Q: What surface does the binder cover on this target, a WGR domain-containing protein from Burkholderiaceae? Here are the sequences.

Target: MIAVPPIDLKQGHVARWESTTRFYELRLFRDFFGSPVALRSWGQKDGTRIRTLQTILEADHECAPLFRLVIKRMRGRPYTLCKIC

Starting minibinder: SKKALKVLEAIAKEFSGLEPIESENSKGDYRASLVAIDGDKLLRITIKSVDPNKPPVVAIGLINGSSSKKLKSLFAEAKKWLEENAKSLGIELQ

In silico complex, binder last:
């Protein structure tokens, strides 16, 4: 079972999952306007068909639940966790 | 915000390596962003527009990008361009 690291928006977080040809990546960081931001990117590892969605969160406490949700969703998919920090 | 979108378009035209991204949950605090990605490293430009009677505020920064020569070069070029064109674009650079 993968645990969410303690949230540190100053340092930021990256979690990355890969299949043979595709990736899914979550970044959490504090933007330069002070908001917590979740950045989710997915697509082909060769750089094609990449989509990126940013979510501007309203409060820091929203970060850990979002991170847990992504981990839960990726657990049921044929992806390997390659990085979590 | 029509003004923020025009600024975003001008930056994207000038720097083909910066791509607009989708945003959600921008309630009354409109934010539009461009990103350049190099692996797990990221250059992000964000345009924030809250009051339509005030200039949009633009911030540029590297996220986990200190070791990427490509992103550091693009950052320096884009930051210089924004500094030189802030008045003509009608923006406040943060």
């Amino acid at each position: 079972m993968i645990a969410v690291p303690p949230i540190d928006l100053k340092q930021g977080h990256v979690a990355r999952w890969e299949s043979t040809t595709r990736f899914y990546e979550l970044r959490l960081f504090r933007d330069f306007f002070g908001s917590p931001v979740a950045l989710r990117s997915w697509g082909q590892k060769d750089g094609t068909r990449i989509r990126t969605l940013q979510t501007i969160l309203e409060a820091d406490h929203e970060c850990a639940p979002l991170f847990r949700l992504v981990i839960k969703r990726m657990r049921g998919r044929p992806y390997t966790l390659c990085k979590i920090c | 915000s029509k003004k923020a979108l025009k600024v975003l378009e001008a930056i994207a035209k000038e720097f083909s390596g910066l791509e607009p991204i989708e945003s959600e949950n921008s309630k009354g605090d409109y934010r539009a962003s461009l990103v350049a990605i190099d692996g797990d490293k990221l250059l992000r430009i964000t345009i924030k527009s809250v009051d339509p009677n005030k200039p949009p505020v633009v911030a540029i920064g590297l996220i986990n990008g200190s070791s990427s020569k490509k992103l550091k070069s693009l950052f320096a070029e884009a930051k210089k361009w924004l500094e030189e064109n802030a008045k003509s674009l009608g923006i406040e650079l943060q």

A: It covers a set of target strands and adjoining loops. Aromatic Phe29, Phe32 and Phe33 lie there, along with a stretch from Arg51 to Ile56 and charged residues such as Glu25 and Arg27. The binder meets this surface with its own strands and loops. Every structure and outcome here is a computer prediction rather than a measurement.

Q: With the starting design as the baseline, does changing binder Glu22 to Ile and Ala32 to Leu make the association less stable?

A: Yes, it is predicted to be far less stable. In its loop, Ile22 keeps the backbone hydrogen bonds to target Thr52 and Gln54 and still rests against Leu53, but it cannot form glutamate's salt bridge with Arg51. Binder Leu32, in the first strand, makes no lasting contact. The lost charge pair may matter, though either substitution could be responsible.

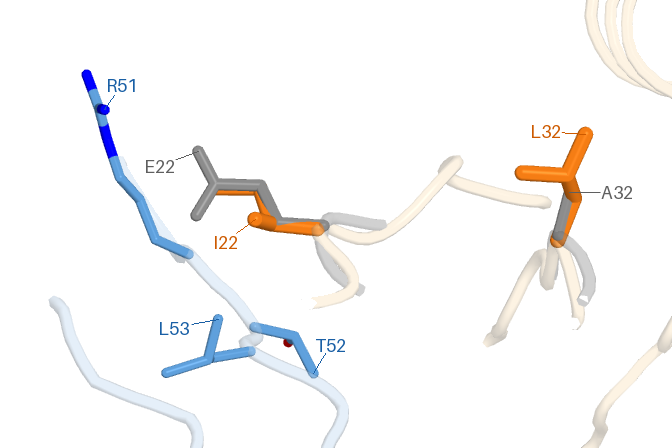
Glu22 to Ile and Ala32 to Leu near target Arg51, Thr52 and Leu53, with old side chains gray, new ones orange and target residues blue. The close-ups each come from a single predicted structure, whose polar contacts are dashed; a bond that most other predictions lack is treated as absent in the text.

Q: Is binder Ser33 to Phe enhancing, neutral or detrimental for affinity?

A: Strongly detrimental, by prediction. Ser33, in the first strand, hydrogen-bonds to target Gln54. With phenylalanine there, the complex cannot be modelled reliably. The ring lacks serine's hydroxyl and is probably too bulky for the space.

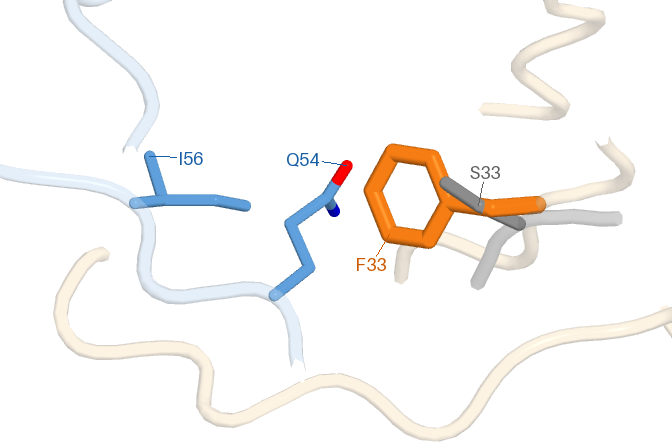
Ser33 to Phe, with target Gln54 and Ile56.

Q: What does binder Asp40 to Val do to target engagement?

A: Engagement is predicted to weaken. This loop position keeps its backbone hydrogen bond to target Arg27, but the salt bridge with Lys83 gives way to nonpolar contact with Val14 and Lys83. That packing apparently does not make up for the charge.

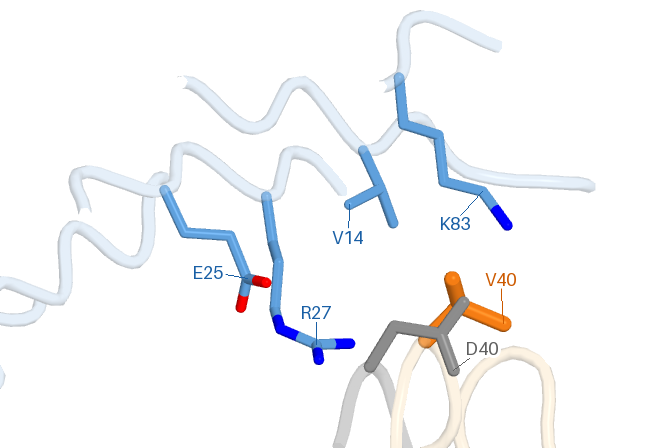
Asp40 to Val, with target Val14, Glu25, Arg27 and Lys83.

Q: Does a variant with binder Val35 to Ile and Ile37 to Lys gain or lose affinity against the baseline?

A: It gains predicted affinity and becomes the baseline. Both positions are in the first strand. Ile37 only grazes target Ser41 and Thr52, whereas Lys37 forms a salt bridge with Glu25 and a hydrogen bond to Ser41, despite lying near the positive Arg27. Binder Ile35 just reaches target Thr52. The new polar contacts are a plausible cause, but the substitutions are not tested separately.

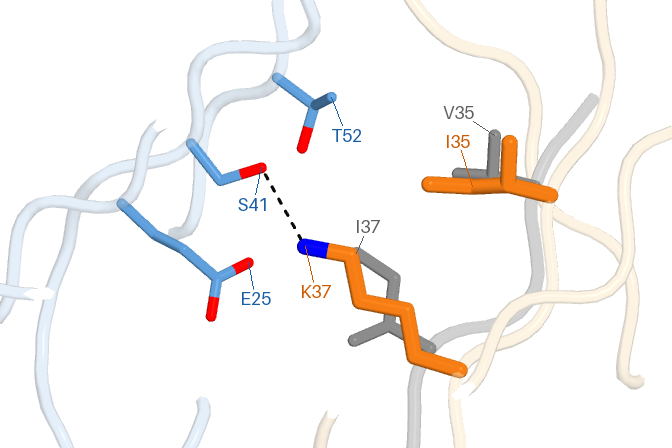
Val35 to Ile and Ile37 to Lys, with target Glu25, Ser41 and Thr52.

Q: Does binder Ala59 to Arg destabilize the association?

A: Yes, the modelled association is less stable. Ala59, in the third strand, lies against target Phe32 and Phe33. Arginine keeps those contacts and hydrogen-bonds to the Phe32 backbone, but binder Gln94 loses its own bond to that backbone and its contact with Phe33. The long side chain seems to displace a useful neighbor.

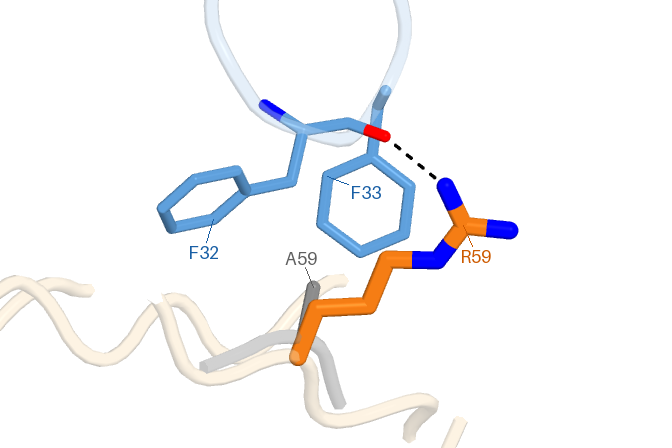
Ala59 to Arg, with target Phe32 and Phe33.

Q: How would you classify binder Lys41 to Arg?

A: Neutral for predicted affinity, so Lys41 stays. Either side chain at this second-strand position only brushes target Arg27, and the charge is unchanged.

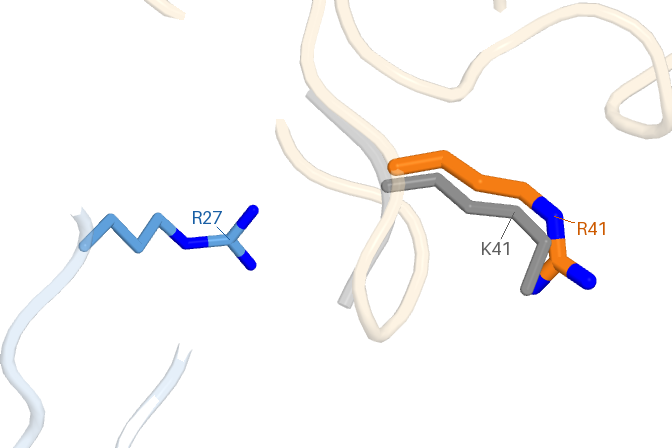
Lys41 to Arg, with target Arg27.

Q: What follows for engagement from binder Ser33 to Asn with Leu62 to Asn?

A: Weaker engagement is predicted. Asn33 still hydrogen-bonds to target Gln54, but binder Ile21 and Ser23 no longer pack against that residue. In the third strand, Asn62 gives up leucine's faint contact with target Phe32. A larger residue at binder position 33 may unsettle its neighbors, though the lost leucine could also be the cause.

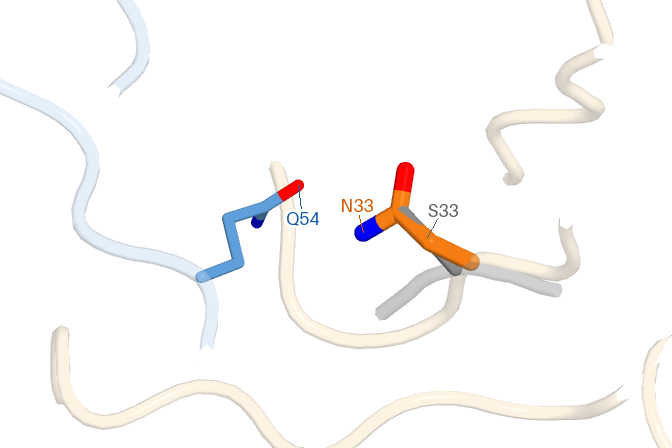
Ser33 to Asn, with target Gln54.

Q: Is affinity gained or lost with binder Glu22 to Asp and Ala59 to Leu?

A: Much of the predicted affinity is lost. The shorter Asp22 keeps the backbone pairing but no longer reaches target Leu53. Leu59 still touches target Phe32 and Phe33, yet binder Gln94 loses its hydrogen bond, as it does with Arg59. Both substitutions are suspect.

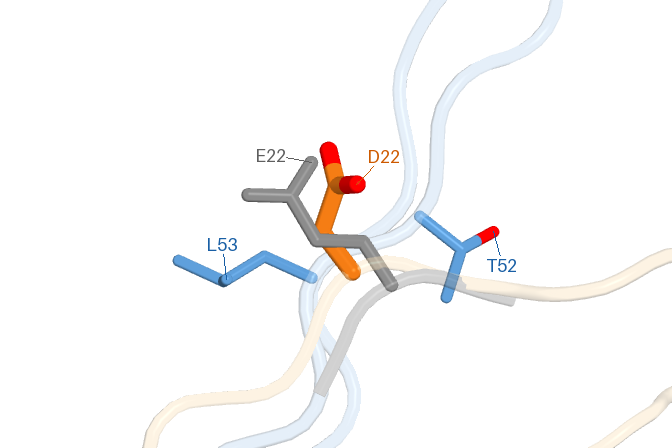
Glu22 to Asp, with target Thr52 and Leu53.

Q: Is the association less stable with binder Lys27 to Ile and Thr46 to Tyr?

A: Yes, far less in the prediction, which yields no trustworthy arrangement of the complex. In the baseline, the loop residue Lys27 has no consistent partner, while Thr46 in the second strand sits against target Phe33. Crowding by tyrosine is a reasonable guess, but an effect of Ile27 cannot be excluded.

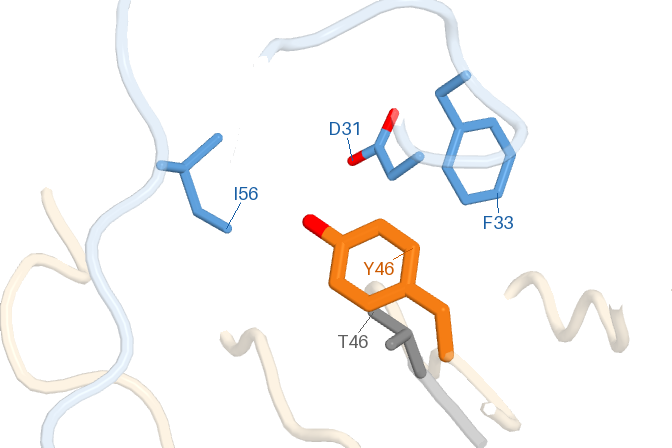
Thr46 to Tyr, with target Asp31, Phe33 and Ile56.

Q: Is binder Glu24 to Gln enhancing, neutral or detrimental?

A: Neutral as computed, and the baseline is unchanged. Glutamine loses the salt bridge with target Arg40. It keeps the packing against Leu53 and Thr55, the hydrogen bond to Thr55, and the backbone bonds to Gln54 and Ile56. Shape and hydrogen bonding seem to count for more than charge at this loop position.

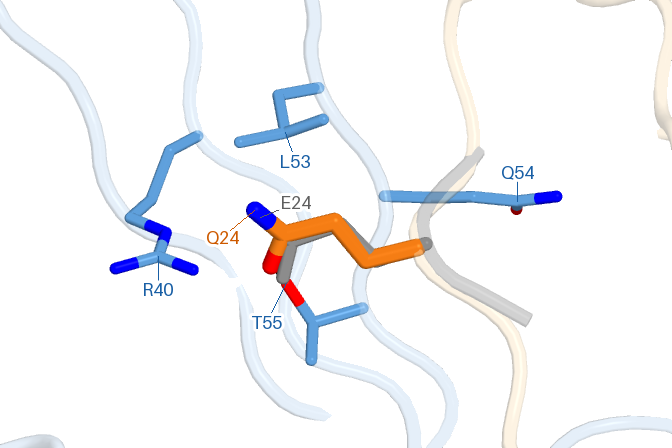
Glu24 to Gln, with target Arg40, Leu53, Gln54 and Thr55.

Q: What is the consequence of binder Lys48 to Tyr for engagement?

A: Engagement is expected to be much weaker. Both side chains pack from the second strand onto target Phe33, but with tyrosine, binder Gln94 loses its contacts with target Phe32 and Phe33. Pairing aromatic rings can be favorable, yet here a rigid ring may take room that the flexible lysine leaves free.

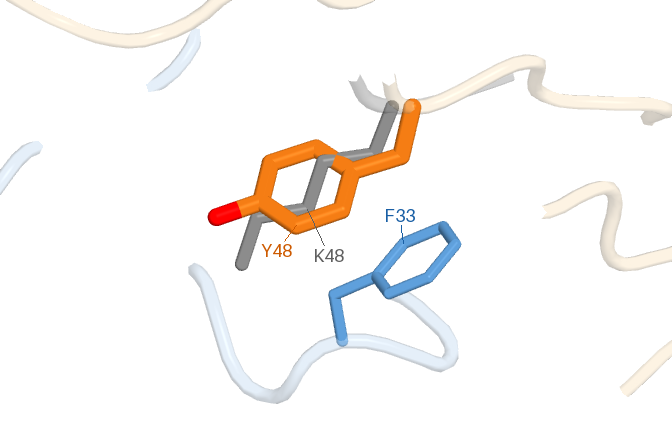
Lys48 to Tyr, with target Phe33.

Q: Does the variant with binder Asp40 to Glu and Ala59 to Leu gain or lose affinity?

A: It loses predicted affinity by a wide margin. Glu40 preserves the salt bridge with target Lys83 and the backbone bond to Arg27. Leu59 stays against the target phenylalanines, but binder Gln94 again loses its hydrogen bond, and binder Lys37 parts from target Glu25. Every enlargement of position 59 accompanies a setback, which casts suspicion on leucine without clearing Glu40.

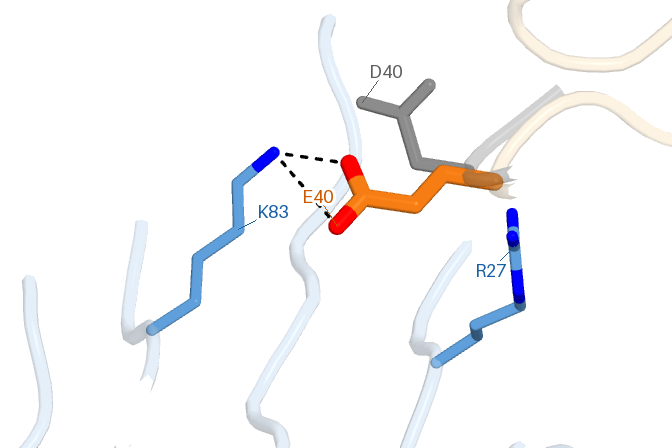
Asp40 to Glu, with target Arg27 and Lys83.

Q: Does binder Asn64 to Arg make the association less stable?

A: No, it is predicted to be more stable, and this variant becomes the baseline. Asn64, in a loop, has no regular partner, whereas arginine reaches the backbone of target Gly12 and hydrogen-bonds to it. Binder Leu42 also gains packing against target Phe29 and Leu39. The long side chain probably helps by adding an anchor at the edge of the interface.

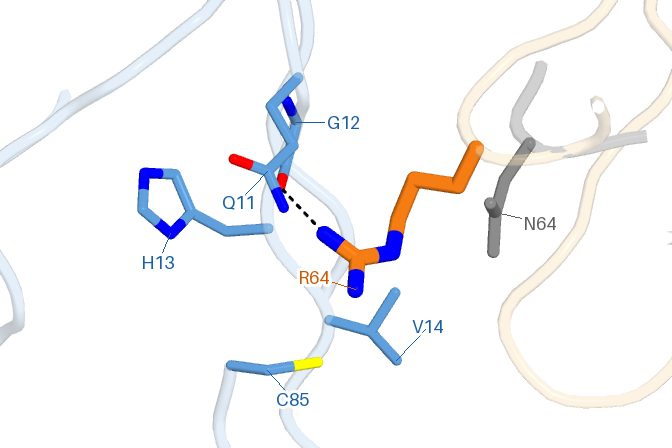
Asn64 to Arg, with target Gln11, Gly12, His13, Val14 and Cys85.

Q: How do you classify binder Ile21 to Leu with Glu22 to Tyr?

A: Detrimental to predicted affinity. Leu21 adds target Leu39 to this loop position's contacts with Thr52 and Gln54. Tyr22, however, loses the Arg51 salt bridge, the Leu53 packing and the backbone bonds to Thr52 and Gln54. Binder Glu24 also loses its hydrogen bonds to target Gln54 and Thr55. The loop appears to slip from the target strand, though neither substitution is tested alone.

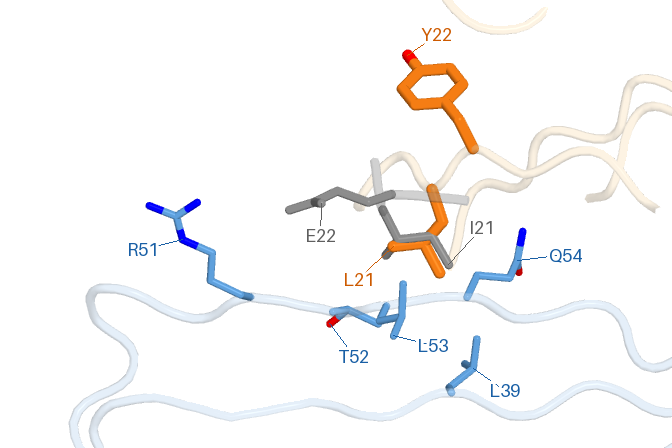
Ile21 to Leu and Glu22 to Tyr, with target Leu39, Arg51, Thr52, Leu53 and Gln54.

Q: What happens to engagement with binder Lys37 to Gly and Arg44 to Ala?

A: Little change is predicted, so the baseline stays. Gly37 gives up all of lysine's contacts, including those with target Glu25 and Ser41. In the second strand, Arg44 packs on target Phe29, pairs with Asp31 and hydrogen-bonds to Gln54, while alanine touches only Phe32. The contacts do not explain why so much loss costs so little. The substitutions may offset each other, or neither side chain may contribute much overall.

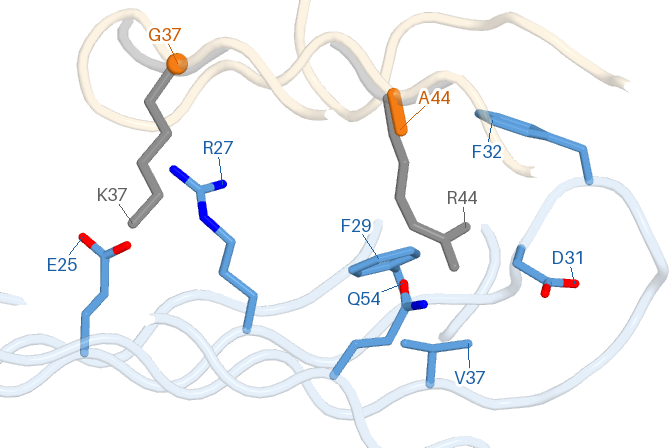
Lys37 to Gly and Arg44 to Ala, with target Glu25, Arg27, Phe29, Asp31, Phe32 and Gln54.

Q: Does binder Ile21 to Val with Arg44 to His gain or lose affinity?

A: It gains predicted affinity, and both substitutions are kept. Val21 still rests on target Thr52 and Gln54. His44 retains the Phe29 packing and the Gln54 hydrogen bond without the Asp31 salt bridge, and binder Ile35 now packs against target Leu39. Smaller side chains may let the surfaces settle together, but the credit cannot be divided between them.

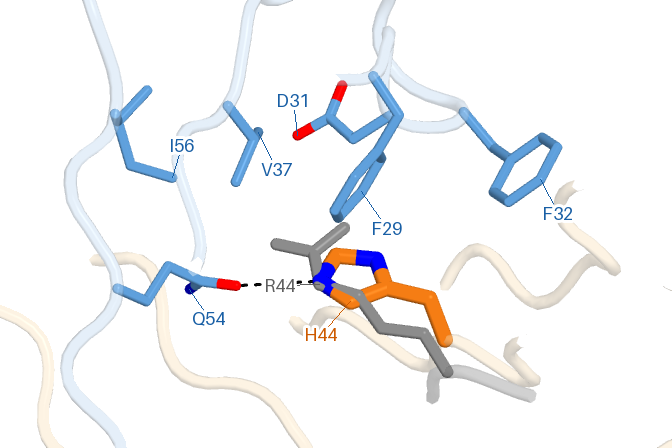
Arg44 to His, with target Phe29, Asp31, Phe32, Val37, Gln54 and Ile56.

Q: Which design is best overall?

A: That last variant, which is predicted to bind far better than the start and has a confidently modelled interface. It carries Ile21 to Val, Val35 to Ile, Ile37 to Lys, Arg44 to His and Asn64 to Arg.

Final sequence: SKKALKVLEAIAKEFSGLEPVESENSKGDYRASLIAKDGDKLLHITIKSVDPNKPPVVAIGLIRGSSSKKLKSLFAEAKKWLEENAKSLGIELQ

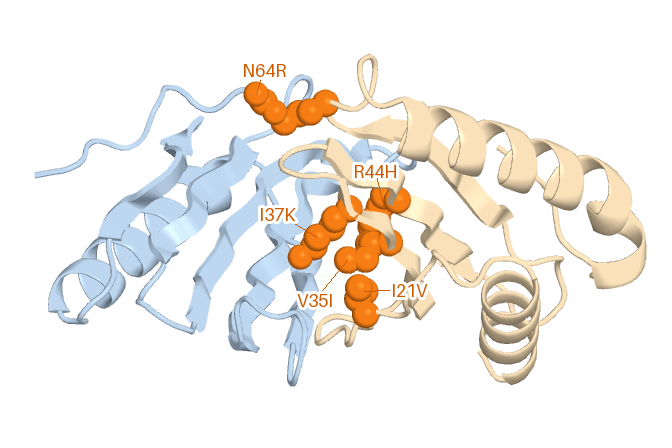
The final complex, with the target pale blue, the binder pale orange and side chains that differ from the start as orange spheres.

Q: What does this target want from a binder?

A: The predictions favor a loop whose backbone pairs with target Thr52 and Gln54. Glutamate suits binder position 22, where it can reach target Arg51 and Leu53, while binder position 24 accepts glutamate or glutamine. Target Gln54 is best met by compact residues, namely binder Val21, Ser33 and His44.

Around target Phe32 and Phe33, the predictions favor keeping binder Thr46, Lys48 and the small Ala59, with room left for Gln94. Toward the edge, they favor binder Asp40 over valine, and Arg64 reaching the target backbone. Binder Ile35 and Lys37 help as a pair, although the lysine's own contribution is uncertain.

The main thing to avoid is added bulk where the surfaces already meet. Variants with aromatic rings at binder positions 22, 33, 46 or 48, or with larger residues at 59, all have weaker predicted binding, though several carry a second substitution.